Changing a minibinder for a Rhodococcus anti-anti-sigma factor

Target, the anti-anti-sigma factor from Rhodococcus (possibly a single domain of it): MTATENIAVRTLPMRAGPPGAATRWAAGAQFCAQQISSALVRVGVGGEIDVRNAAALSEYSCTQLRSSPRVILDLSEVGFFGTPGLTVFDELDEVTRQNSARWALVCGRPVERLLRAADPEQRIPKHFSLESAMRSLSHAA

Starting binder, 63 residues: PSPREKARIRRELRQIGLEVDEDYRRRPAEAEAAGELTEEVEDQLDNRYVALVRVVLEALAAV

All structures and outcomes here are computed predictions about the interface, not measurements.

Step 1. Problem: The binder's Asp21 hydrogen-bonds to the target's Thr83, backbone included, and lies against Phe80 and Gly82. Binder Val53 touches the target's Thr83, Leu114 and Ala117, and binder Leu57 touches its Leu86 and Ala118. Do D21I, V53I and L57E together improve the design? Solution: It appears not; predicted binding worsens greatly. The binder shifts, Ile21 meets Phe80 and Pro84 without hydrogen bonding, Ile53 only grazes Thr83, and Glu57 finds no lasting partner. Losing a polar anchor and putting charge beside a nonpolar patch could both contribute.

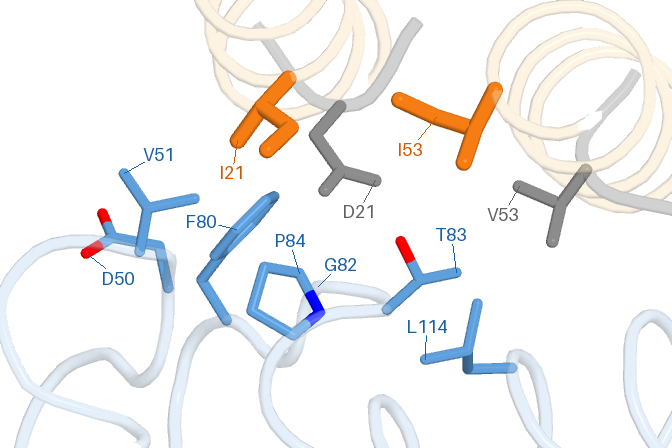
D21I and V53I near the target's Phe80, Thr83, Pro84 and Leu114, with old side chains gray, new ones orange and target residues blue. In every panel, a dashed line is a polar contact in that particular model; the text counts only contacts that most of the models share.

Step 2. Problem: Glu42, on the binder's second helix, just brushes the target's Arg109. Does E42R make binding tighter, looser or the same? Solution: About the same, by prediction, so the starting design stays. Arg42 rests against Arg109, but the added contact may be offset by their like charges.

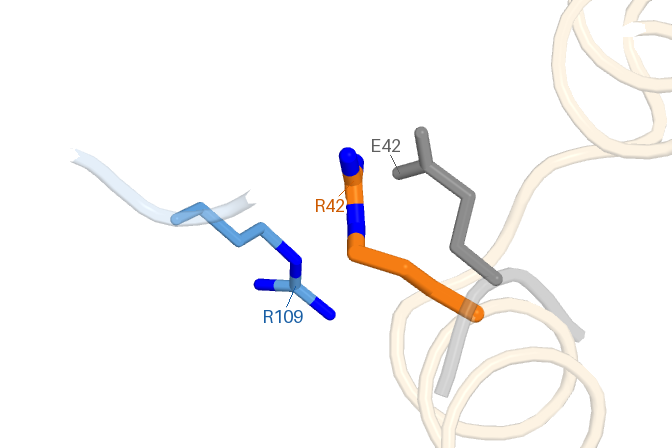
E42R beside the target's Arg109.

Step 3. Problem: The binder's Val50 sits against Arg113, Arg116 and Ala117 on a target helix. Is V50I a help, a hindrance or neither? Solution: Neither, really, in the model, and it is not kept. Ile50 touches the same residues, suggesting that its extra carbon fits but adds little.

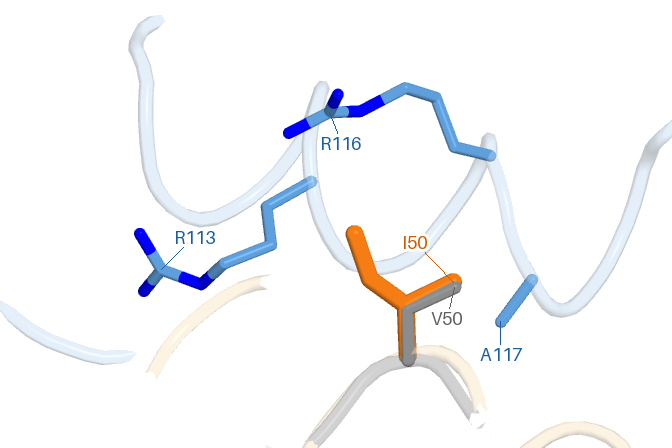
V50I with the target's Arg113, Arg116 and Ala117, the old binder overlaid on the new pose.

Step 4. Problem: The binder's Asn47 hardly reaches the target's Arg116. Is the design improved by N47Q? Solution: It appears not; predicted binding is about the same, and Asn47 stays. The longer amide makes no consistent contact, so this edge position probably contributes little with either residue.

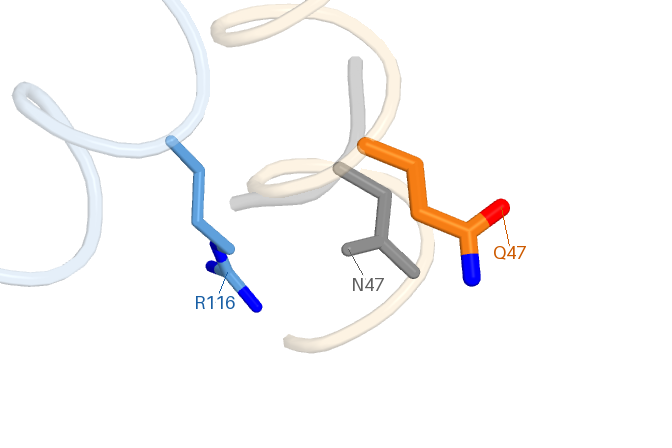
N47Q near the target's Arg116.

Step 5. Problem: Leu18, on the binder's first helix, nestles against the target's Val51 and Pro84, while binder Val50 and Val53 meet the target helix around Ala117. What is the verdict on L18Y, V50K and V53Y: tighter, looser or the same? Solution: Much looser, as predicted, and the binder cannot be placed reliably. The tyrosines may be too bulky, and Lys50 may be repelled by the target's arginines, but their effects cannot be separated.

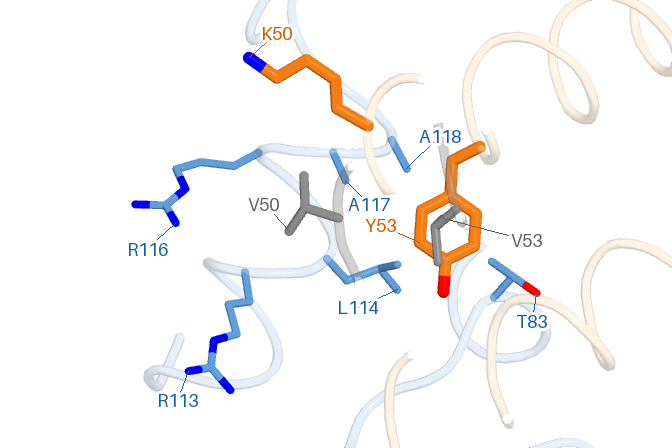
V53Y and V50K near the target's Thr83, Arg113, Leu114, Arg116 and Ala117.

Step 6. Problem: In the binder, Asp21 hydrogen-bonds to the target's Thr83, Asp43 forms a salt bridge with its Arg109, and Asn47 skims its Arg116. Do D21L, D43W and N47F help, hinder or do neither? Solution: They are a large predicted hindrance, leaving the binding position uncertain. Nonpolar side chains cannot reproduce the aspartates' hydrogen bonds and charge pairing, a plausible cause of the loss.

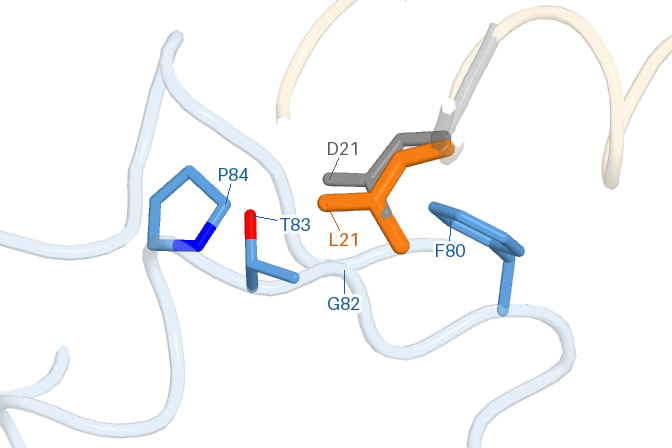
D21L by the target's Phe80, Gly82, Thr83 and Pro84, the variant overlaid on the earlier design's pose.

Step 7. Problem: The binder's Asp21 tucks against the target's Phe80 and Gly82 and bonds to Thr83 at the start of a helix. Does D21E alone improve the design? Solution: It appears not; computed binding worsens sharply. Glu21 keeps those contacts, but binder Leu18 comes off the target's Pro84, and binder Arg25 stops packing against its Asp50. The longer side chain probably nudges the first helix out of place, so length seems to matter even when charge is preserved.

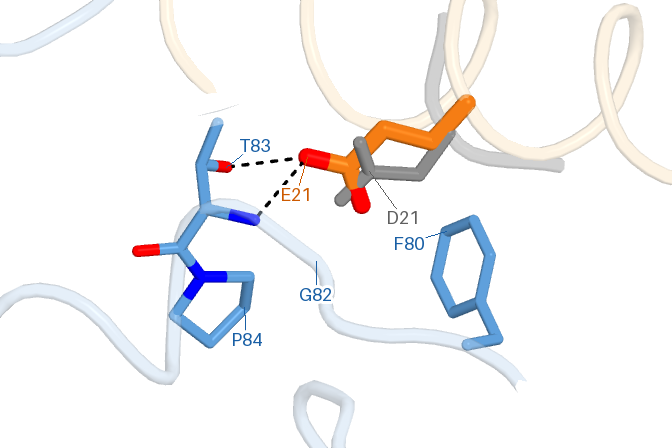
D21E with the target's Phe80, Gly82, Thr83 and Pro84.

Step 8. Problem: The binder's Asp46 forms salt bridges with the target's Arg109 and Arg113 and rests on the latter. With D46L, is binding tighter, looser or the same? Solution: Far looser, the model predicts. Leu46 still touches Arg113, but the salt bridges vanish, and binder Tyr24 loses its hold on that arginine too. The acid likely both balances Arg113's charge and positions it for Tyr24.

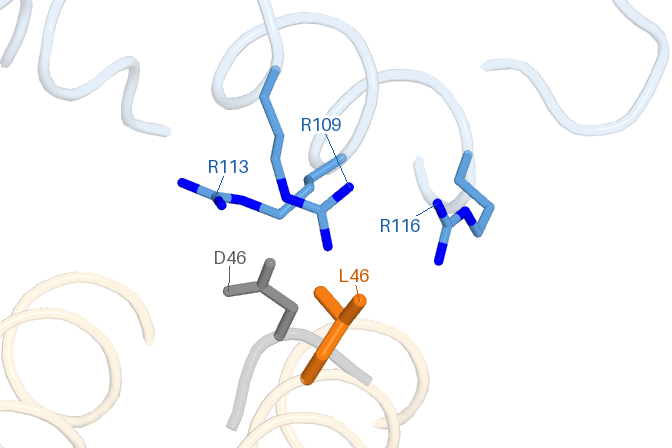
D46L among the target's Arg109, Arg113 and Arg116.

Step 9. Problem: Alongside Asp21 and its bonds to the target's Thr83, binder Tyr24 touches the target's Phe80 and hydrogen-bonds to its Arg113. Binder Arg25 pairs with the target's Glu48 and Asp50. Are D21L, Y24G and R25E a help, a hindrance or neither? Solution: A major hindrance in the prediction, with no dependable bound arrangement. Together they strip away hydrogen bonds and an aromatic ring and point an acid toward acids, any of which could be responsible.

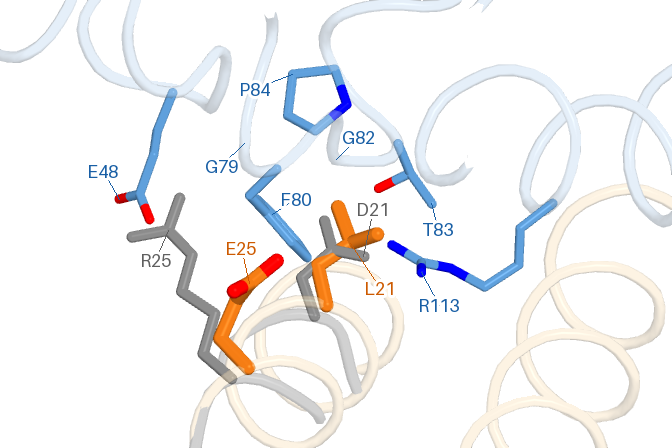
D21L and R25E near the target's Glu48, Phe80 and Thr83, the variant overlaid on the earlier design's pose.

Step 10. Problem: The binder's Arg54 hydrogen-bonds to the backbone of the target's Arg116 and leans on Ala117. Is R54E an improvement? Solution: It appears not; predicted binding barely moves, and Arg54 stays. Glu54 keeps the Ala117 contact and loses the hydrogen bond, which suggests that this bond is dispensable.

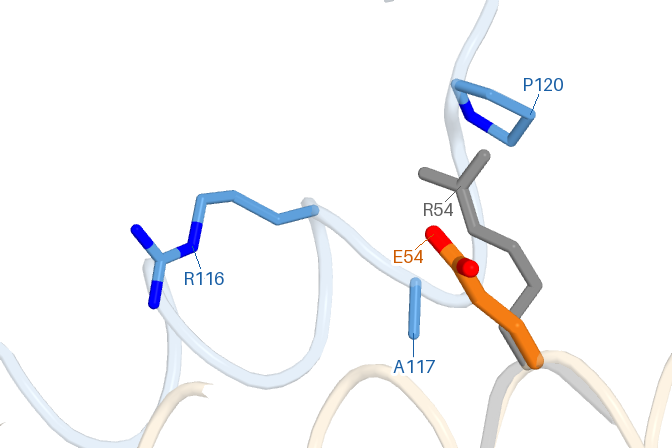
R54E near the target's Arg116, Ala117 and Pro120.

Step 11. Problem: The binder's Leu18 covers the target's nonpolar Val51 and Pro84. Does L18I leave binding tighter, looser or the same? Solution: Tighter, by prediction, and this becomes the best design so far. Ile18 touches the same residues, while binder Asp43 and Asp46 lose their salt bridges to the target's Arg109. These contacts do not explain the gain, though isoleucine's branching nearer the backbone may fit the patch better.

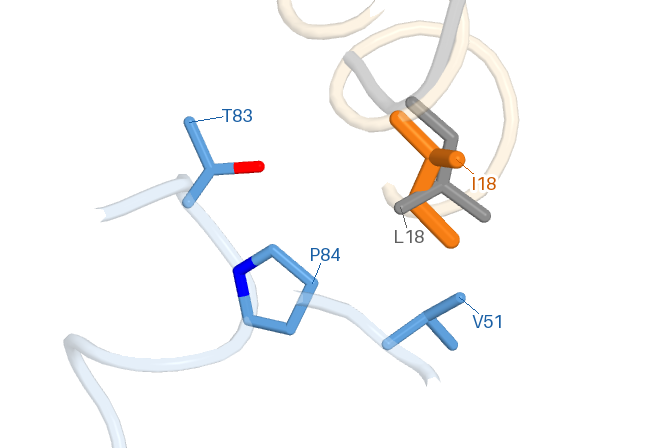
L18I with the target's Val51, Thr83 and Pro84.

Step 12. Problem: In the design carrying L18I, Arg25 pairs with the target's Glu48 and Asp50, Tyr49 lies on its Arg113 and Leu114, and Arg54 meets its Arg116 and Ala117. Do R25I, Y49F and R54K help, hinder or do neither? Solution: They hinder predicted binding greatly, and no trustworthy placement emerges. Losing Arg25's salt bridges is a reasonable suspect, especially as position 54 tolerated glutamate, but Tyr49's missing hydroxyl could also matter.

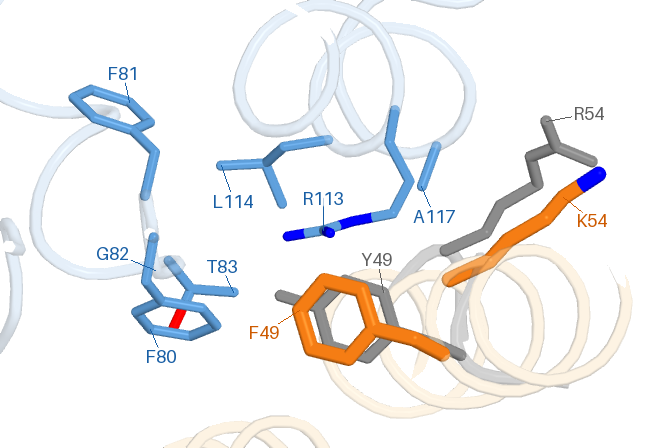
Y49F and R54K near the target's Phe80, Thr83, Arg113, Leu114 and Ala117.

Step 13. Problem: Gln15 and Pro28 on the binder's first helix and Glu42 on its second make no regular contact with the target in the best design so far. Do Q15G, P28V and E42F improve it? Solution: It appears so; predicted binding strengthens, and all three are carried forward with L18I. Phe42 lies against the target's Arg109, which gains a salt bridge to binder Glu39 and regains those to Asp43 and Asp46. The ring may steady the arginine among these acids. Gly15 and Val28 stay clear of the target but could affect the helix, so no single change earns the credit.

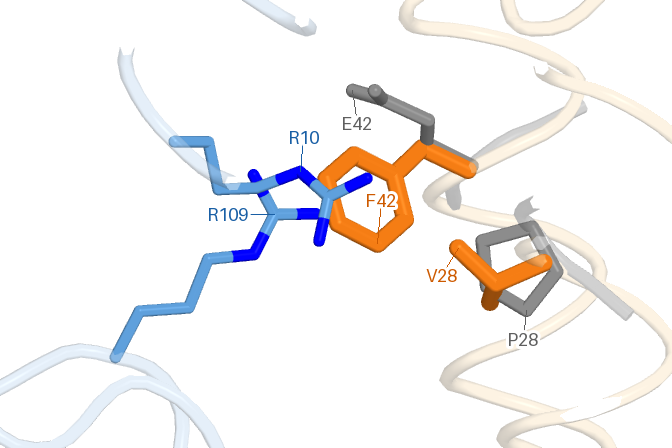
E42F and P28V with the target's Arg10 and Arg109, the old binder overlaid on the new pose.

Step 14. Problem: Binder Asp21 still bonds to the target's Thr83, and binder Tyr24 spans its Phe80 and Arg113. Leu37, in a binder loop, has no stable target contact. Do D21Y, Y24E and L37F give tighter, looser or the same binding? Solution: Much looser in the calculation, with the binder's position unresolved. A large ring probably fits poorly where even glutamate was unfavorable, though the other changes may share the blame.

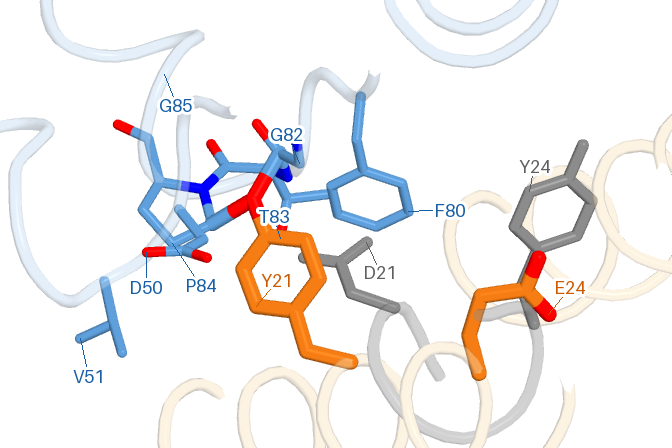
D21Y and Y24E near the target's Asp50, Val51, Phe80, Thr83 and Pro84.

Step 15. Problem: The binder's Tyr49 rests across the target's Arg113 and Leu114. Is Y49I a help, a hindrance or neither? Solution: A large hindrance to modelled binding. Ile49 keeps Arg113 but no longer reaches Leu114, so the site seems to need tyrosine's length and flat surface, beyond mere hydrophobicity.

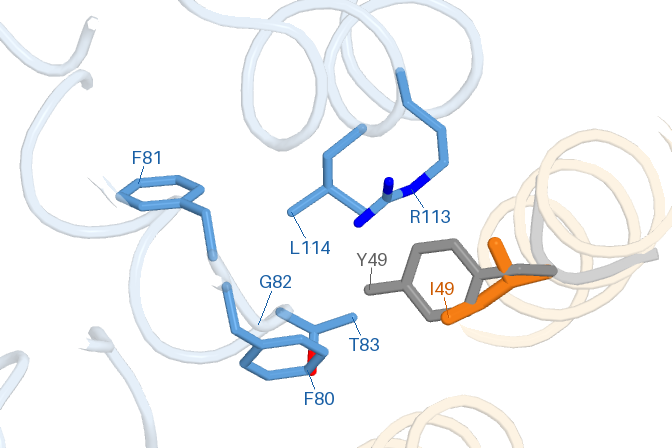
Y49I near the target's Phe80, Thr83, Arg113 and Leu114.

Step 16. Problem: Binder Tyr24 touches the target's Phe80 and hydrogen-bonds to its Arg113, binder Glu39 pairs with its Arg109, and binder Val50 meets its Arg113, Arg116 and Ala117. Do Y24F, E39D and V50I improve the design? Solution: It appears not; predicted binding worsens. Phe24 keeps only Phe80, Ile50 keeps only Arg113, and Arg109 loses its salt bridges to binder positions 39, 43 and 46. V50I was neutral in the starting design, so the missing hydroxyl and shortened acid are likelier causes, though neither is tested alone.

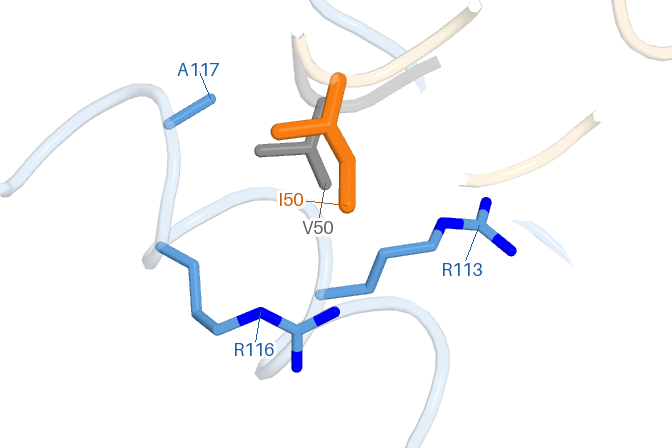
V50I with the target's Arg113, Arg116 and Ala117.

The best design overall comes from step 13. It carries Q15G, L18I, P28V and E42F, has a confidently modelled interface, and is predicted to bind far better than the start.

Final binder: PSPREKARIRRELRGIGIEVDEDYRRRVAEAEAAGELTEEVFDQLDNRYVALVRVVLEALAAV

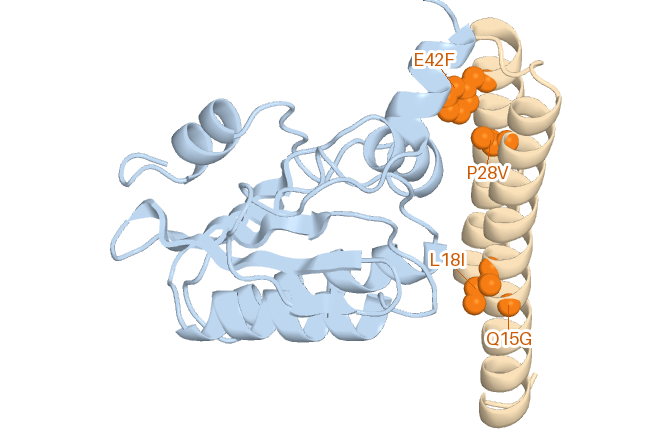
The final complex, with the target pale blue, the binder pale orange and side chains that differ from the start as orange spheres.

What does this target want from a binder? On the binder's first helix, the predictions favor isoleucine at 18 against the target's Val51 and Pro84, and a short acid, Asp21, bonding to its Thr83. They also support keeping binder Tyr24 between the target's Phe80 and Arg113, and binder Arg25 facing its Glu48 and Asp50, although these were only changed in groups.

On the second helix, they favor Asp46 for the target's Arg109 and Arg113, and Tyr49 reaching its Leu114. Binder Glu39, Phe42 and Asp43 complete an acidic and aromatic surround for Arg109. Nonpolar Val50, Val53 and Leu57 cover the target surface around Ala117, Ala118 and Leu86, while binder positions 47 and 54 tolerate some variation.

The predictions argue most directly against lengthening Asp21, making position 46 nonpolar or replacing Tyr49 with a smaller branched residue. Less certainly, they discourage bulky rings at 18, 21 and 53, charges at 50 and 57, and removing Tyr24's hydroxyl or Arg25's positive charge.